The target is a polymerase nucleotidyl transferase domain-containing protein from Planctomycetota.

Target sequence: MLAERTRGLLRESLSRHVPGTAVWVYGSLVKPGRFHEWSDVDVALESLPAGMTLEYLQSLLSADVGREADVCLIDRTRLKPVIEGSGERWIA

Starting minibinder sequence: NMVLDKIAELIKEAAKKGVIPEKVAEYYLQQIEEIKEAERKGERRRAKKLMRKLAKFLALLKALFREKGEEKDAEEAEKLYRELMEQIAQ

Backbone model:
Amino acid sequence: MLAERTRGLLRESLSRHVPGTAVWVYGSLVKPGRFHEWSDVDVALESLPAGMTLEYLQSLLSADVGREADVCLIDRTRLKPVIEGSGERWIA
Amino acid sequence: NMVLDKIAELIKEAAKKGVIPEKVAEYYLQQIEEIKEAERKGERRRAKKLMRKLAKFLALLKALFREKGEEKDAEEAEKLYRELMEQIAQ
Repeated sequence: MLAERTRGLLRESLSRHVPGTAVWVYGSLVKPGRFHEWSDVDVALESLPAGMTLEYLQSLLSADVGREADVCLIDRTRLKPVIEGSGERWIA
Repeated sequence: NMVLDKIAELIKEAAKKGVIPEKVAEYYLQQIEEIKEAERKGERRRAKKLMRKLAKFLALLKALFREKGEEKDAEEAEKLYRELMEQIAQ
């Protein structure tokens, strides 16, 4: 229920701030039984819309979700193979 | 912690001037209270972790204030960033 609610908040926030952007949700939020009260949410974007920065988006998502969001570009992270292997791809 | 209080006032000013959404201001003001709680409990690693995240937000505030032409507030954000990083280094 915590993870399900958090996934709902994240999906709504992403659709509000970066509509149409393909994003990968990974980490504990997508691993059954691994998401807890202290867990961050982890998001890797395939692209960043004009006028948006990763830092600003991180602040918007964190505020909307009520916990720290870590945001990166999937093509710029060393975690890309892991994210593509075990993450979930969402269209905002 | 006097640096944290000054950062809180700058965050409130940012929301008042429309530099950040009110909800973003509320979130980071709550993070400041969590830092104060961690300091009170002697949880130094947790306090420093949260301070580093707040420092990243200050860097964002500087850029956002500058975009709005609020140069004095941008310089205050830079000053508070340096002061916070000094506390983290201790």

All structures and binding effects described here are computed predictions, and none has been measured.

## Step 1: Y27W and L64M

The binder's Tyr27, in helix 2, lies against the target's Ser62, Ala63, Gly66 and Arg67 and hydrogen-bonds to the backbone of Glu68. Binder Leu64, in helix 3, meets target Tyr56. The variant is inferior by the score, so the starting design stays the incumbent.

Both new side chains cover the same patches, but the Glu68 bond disappears. Binder Tyr28 gains a hydrogen bond to target Ser59, while binder Pro21, Val24 and Phe57 lose contacts. The bulkier tryptophan may shift the binder, though either swap could be responsible.

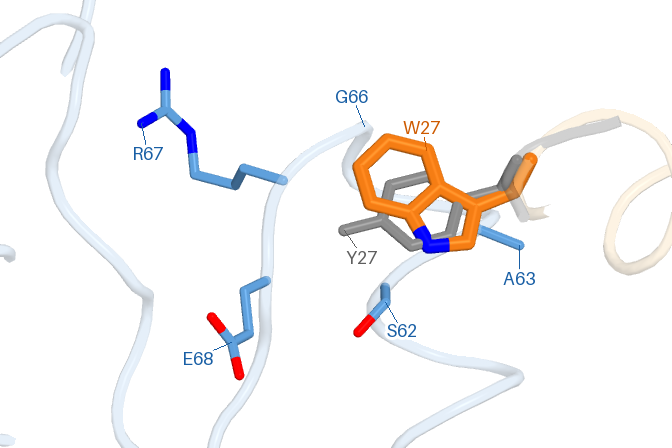
Y27W beside target Ser62, Ala63, Gly66, Arg67 and Glu68, with the old side chain gray, the new one orange and the target's residues blue. Throughout, dashed lines are the polar contacts of just the one model drawn; the description keeps to bonds found in a majority of the models.

## Step 2: E43M

Binder Glu43 sits in a loop, with no lasting target contact. Predicted affinity is higher with methionine, and E43M joins the incumbent.

Met43 makes no lasting contact either, so contacts do not explain the gain. Removing a negative charge may help opposite an acidic target surface.

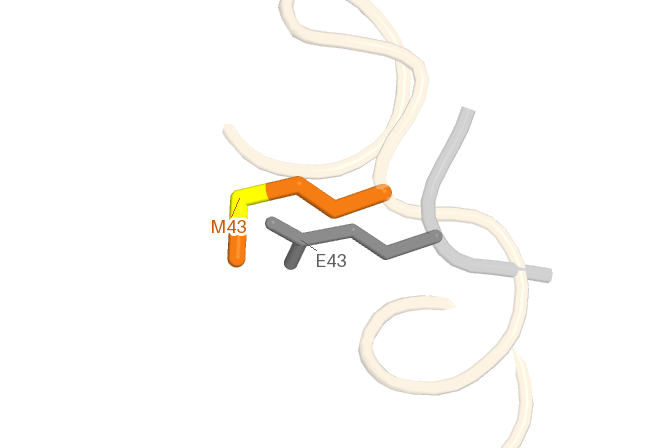
E43M, with no target residue near enough to draw.

## Step 3: P21V and K53H

In the incumbent, the loop residue Pro21 touches target Tyr56, and Lys53 in helix 3 rests against target Glu68. The pair is far inferior by the score and is dropped.

The binder can no longer be placed reliably. Losing proline's rigidity could loosen the loop, or histidine may fit poorly beside Glu68.

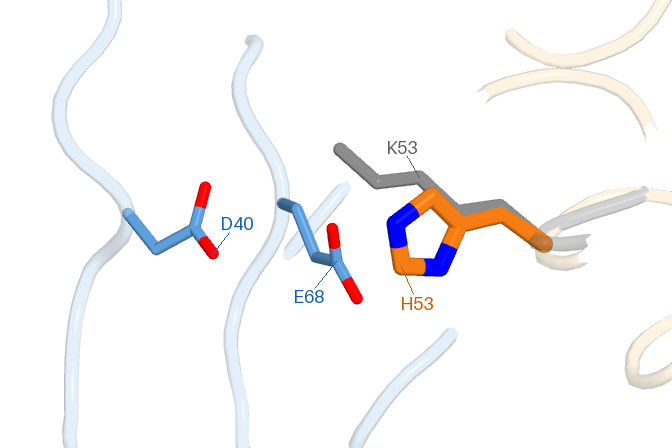
K53H near target Asp40 and Glu68, with the variant laid onto the earlier design's pose.

## Step 4: A15G and Y27F

Binder Ala15, in helix 1, has no steady target contact. Binder Tyr27 still covers target Ser62, Ala63, Gly66 and Arg67, though by now without its Glu68 hydrogen bond. This variant is superior by the score and becomes the incumbent.

Phe27 keeps that patch, and Gly15 stays out of contact. Binder Arg46 now meets target Trp38, and binder Lys53 forms a salt bridge with target Asp70. An unpaired hydroxyl may have been a burden, but the glycine could also contribute.

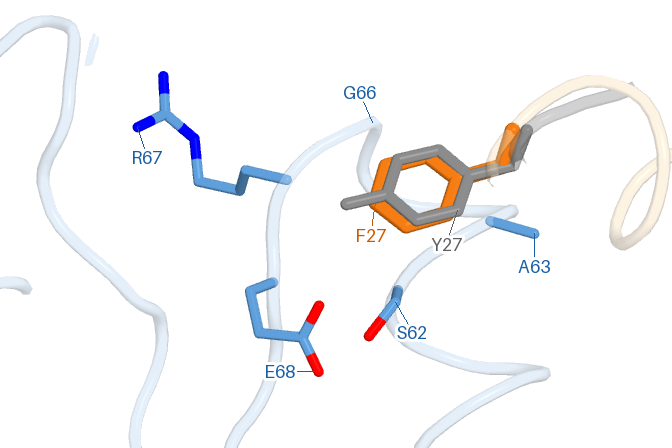
Y27F with target Ser62, Ala63, Gly66, Arg67 and Glu68.

## Step 5: F27I and Y28L

Both swaps remove rings from the binder's helix 2: Phe27 covers the target's Ser62 to Arg67 patch, and Tyr28 grazes Ser59 and Ser62. Predicted affinity is much lower, and the incumbent stands.

No dependable binding arrangement emerges. Branched aliphatic side chains probably cannot reproduce the broad, flat contact of a ring.

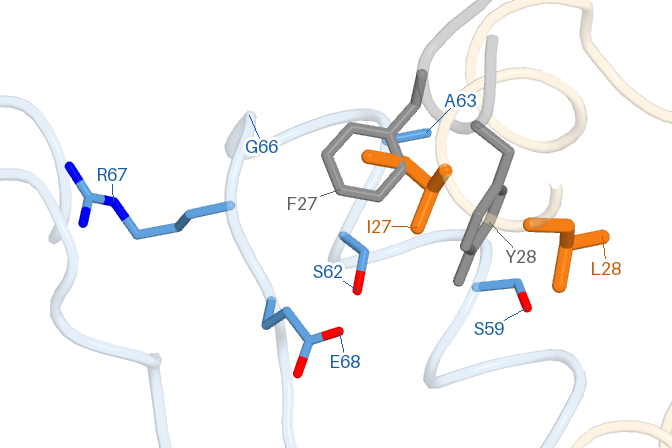
F27I and Y28L with target Ser59, Ser62, Ala63, Gly66, Arg67 and Glu68.

## Step 6: E67Q

Binder Glu67, in helix 3, does not steadily touch the target. The score is essentially unchanged, and the swap is not kept.

Gln67 is equally uninvolved, suggesting that charge matters little here.

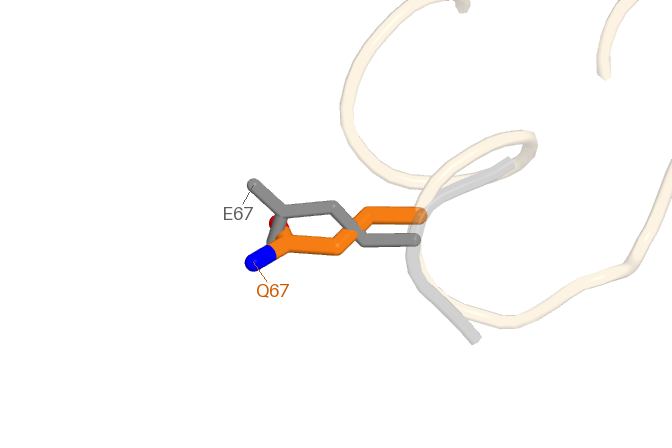
E67Q, with no target residue within drawing range.

## Step 7: V24I and K49S

Binder Val24, in helix 2, nestles against target Ser59, Leu60 and Ala63, while binder Lys49, in helix 3, brushes target Asp40. The result is far inferior by the score and is discarded.

Ile24 keeps Ser59 and Leu60 but loses Ala63, and Ser49 falls out of contact. The extra carbon may crowd a snug site, or the lost positive charge may matter near Asp40.

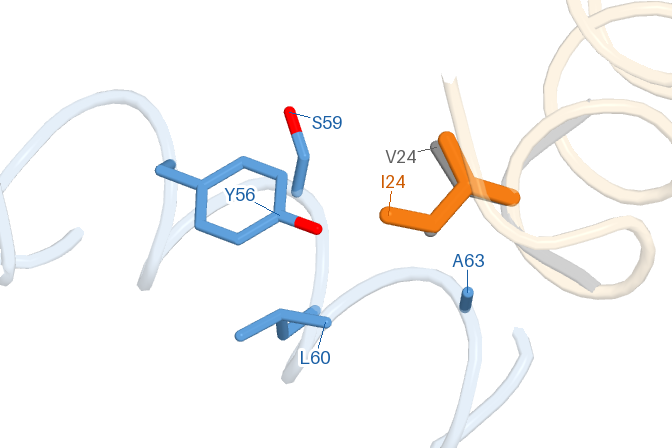
V24I with target Tyr56, Ser59, Leu60 and Ala63.

## Step 8: F57M

Binder Phe57, in helix 3, presses against target Ser59. With methionine, predicted affinity is lower, so Phe57 stays.

Met57 only skims the serine. A flexible, narrower side chain seems to fill this space less well than the ring.

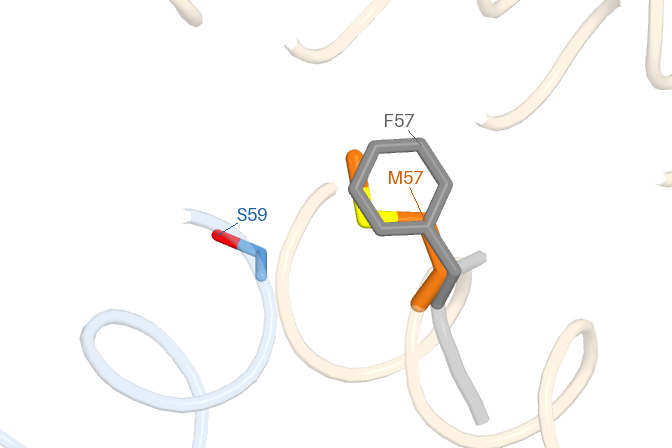
F57M beside target Ser59.

## Step 9: F27N and Y28W

Binder Phe27, on the target's Ser62 to Arg67 patch, becomes small and polar, while Tyr28, lightly touching target Ser59 and Ser62, grows. By the score this is far inferior, and neither swap is kept.

The binder's position becomes uncertain. Asparagine offers little nonpolar surface, and a larger neighbor apparently does not compensate or brings its own problems.

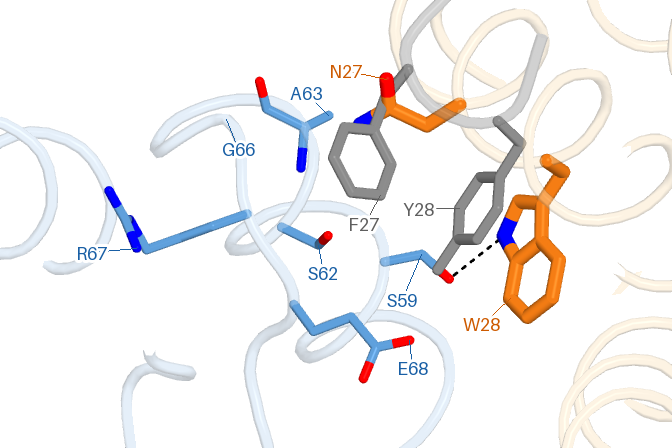
F27N and Y28W with target Ser59, Ser62, Ala63, Gly66, Arg67 and Glu68.

## Step 10: F27L

Here only binder Phe27 changes, opposite target Ser62, Ala63, Gly66 and Arg67. Predicted affinity is far lower, and the incumbent keeps phenylalanine.

This swap alone is enough to leave the docking unresolved. Leucine is hydrophobic and helix-friendly, so the missing feature is probably the flat ring, which can lie close over small residues such as alanine and glycine.

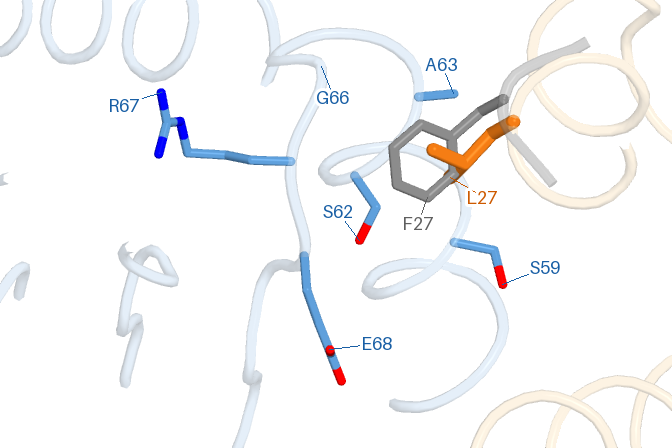
F27L with target Ser59, Ser62, Ala63, Gly66, Arg67 and Glu68.

## Step 11: R46H and L60I

In the binder's helix 3, Arg46 leans on target Trp38, and Leu60 contacts target Glu55 and Tyr56. The variant proves far inferior by the score and is set aside.

The model finds no trustworthy placement. Histidine lacks arginine's reach, and isoleucine branches nearer the backbone than leucine, so either could spoil the fit.

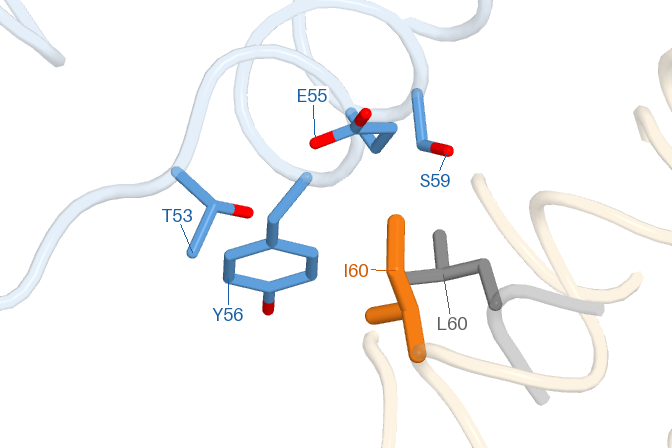
L60I with target Thr53, Glu55, Tyr56 and Ser59.

## Step 12: M43K and F57I

Binder Met43 touches target Trp38 in the current incumbent, and binder Phe57 meets target Ser59. Predicted affinity comes out lower, leaving the incumbent in place.

Lys43 makes no steady contact, binder Arg46 also loses Trp38, and Ile57 hardly reaches Ser59. The weakened Ser59 contact echoes step 8, though losing the hold on Trp38 may add to the cost.

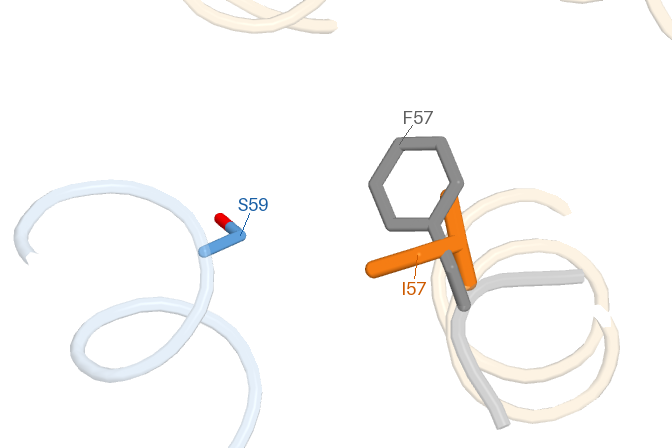
F57I beside target Ser59.

## Step 13: R46K and L64I

These conservative swaps alter binder Arg46, against target Trp38, and binder Leu64, against target Tyr56. Together they are far inferior by the score and are not carried forward.

Ile64 still touches Tyr56, but Lys46 loses Trp38, and the salt bridge from binder Lys53 to target Asp70 disappears. Charge alone may not suffice at position 46, although the isoleucine could share the blame.

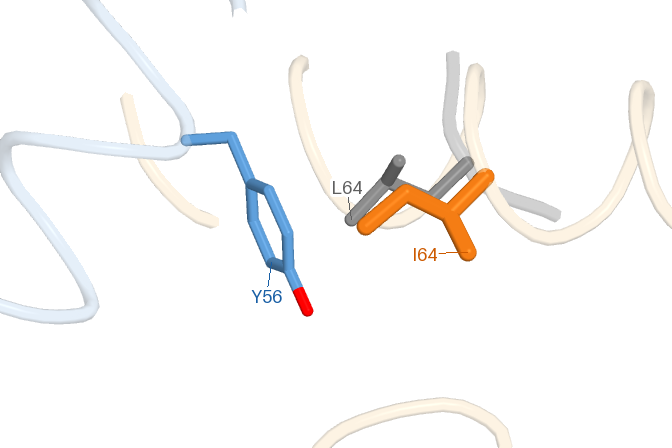
L64I beside target Tyr56.

## Step 14: F27L and R46I

Binder Phe27 covers the target's Ser62 to Arg67 patch, and binder Arg46 meets target Trp38. Predicted affinity is much lower, and the incumbent holds.

Again the binder has no reliable placement. F27L did this alone in step 10, so little can be learned about Ile46.

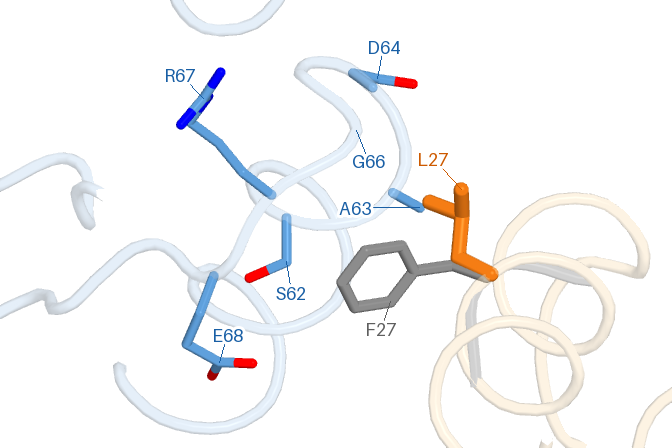
F27L with target Ser62, Ala63, Asp64, Gly66, Arg67 and Glu68, with the variant laid onto the earlier design's pose.

## Step 15: R46F

An aromatic ring replaces binder Arg46, the partner of target Trp38. This is far inferior by the score, so arginine stays.

Phe46 does not hold the tryptophan. Together with the lysine result, this suggests that the site favors arginine's combination of length and a flat, charged tip, which can stack on an indole ring.

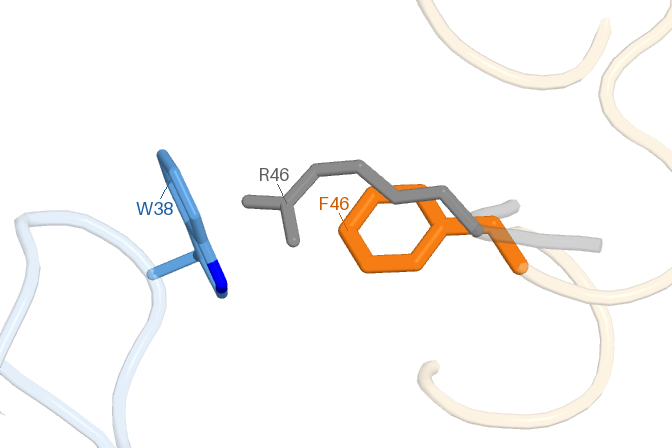
R46F near target Trp38.

## Step 16: E26N and K53F

Binder Glu26, in helix 2, has no steady target contact. Binder Lys53 forms salt bridges with target Asp40 and Asp70 and lies along Glu68. Predicted affinity is far higher, and both swaps enter the incumbent.

Phe53 gives up the salt bridges but stays against Glu68, while Asn26 remains out of contact. Binder Lys49 now pairs with target Asp40 and Glu68. A large nonpolar ring over the glutamate's carbon chain may be worth more than lysine's solvent-exposed charge pairs, but removing Glu26's charge may also help.

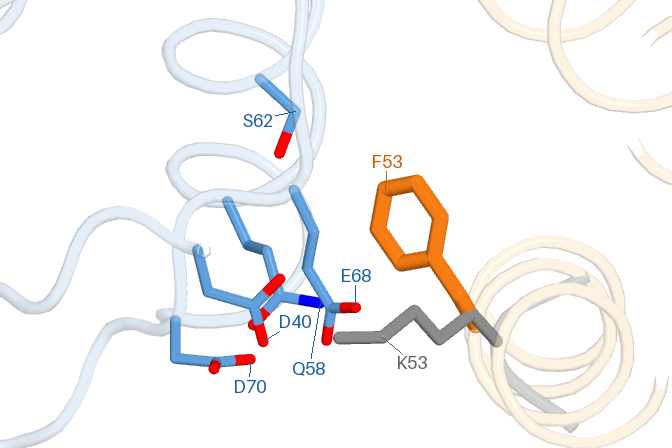
K53F with target Asp40, Gln58, Ser62, Glu68 and Asp70.

## Step 17: P21L and F27Y

Binder Pro21 now only grazes target Tyr56 and Leu60, and binder Phe27 occupies its usual Ser62 to Arg67 patch. The variant is far inferior by the score, and the incumbent remains.

Hydrogen bonds appear from the binder's Leu21 backbone to target Tyr56, from Tyr27 to the target's Glu68 backbone, from Lys23 to target His17, and from Tyr28 to target Ser59. However, binder Val24 loses Ala63, and Lys49 loses its Glu68 salt bridge. The new bonds seem not to repay a disturbed fit, which either swap could cause.

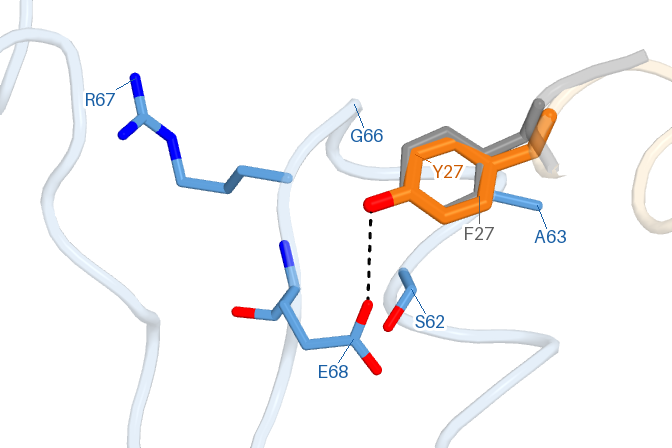
F27Y with target Ser62, Ala63, Gly66, Arg67 and Glu68.

## The best design

The overall best comes from step 16 and carries A15G, E26N, Y27F, E43M and K53F. Its interface is modelled with confidence, and it is far superior to the start by the score.

Final sequence: NMVLDKIAELIKEAGKKGVIPEKVANFYLQQIEEIKEAERKGMRRRAKKLMRFLAKFLALLKALFREKGEEKDAEEAEKLYRELMEQIAQ

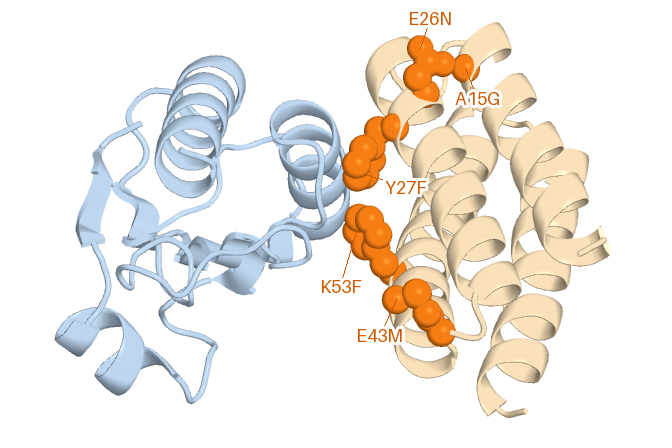
The whole final complex, with the target pale blue, the binder pale orange and side chains that differ from the start as orange spheres.

## What this target wants

Along the target's helix from Glu55 to Asp64 and the loop after it, the predictions favor close, mostly nonpolar contact. Binder Phe27 covers Ser62, Ala63, Gly66 and Arg67, and binder Phe57 and Tyr28 meet Ser59. The compact Val24 fits against target Leu60 and Ala63, while binder Leu60 and Leu64 flank target Tyr56.

At the target's Trp38, they favor arginine at binder position 46, with Met43 alongside. Near target Glu68 they favor Phe53, though it was tested only together with Asn26. Binder lysines supply the salt bridges: Lys49 to target Asp40 and Glu68, and Lys23 to target Asp64, despite the like charge of target Arg16 nearby.

The clearest things to avoid, judging by single swaps, are losing the ring at binder position 27 or 57 and replacing Arg46 with phenylalanine. Replacing Pro21 or putting isoleucine at 24, 60 or 64 is also disfavored, but only on evidence from paired swaps. Throughout, the predictions appear to reward a well-fitting shape more than extra hydrogen bonds.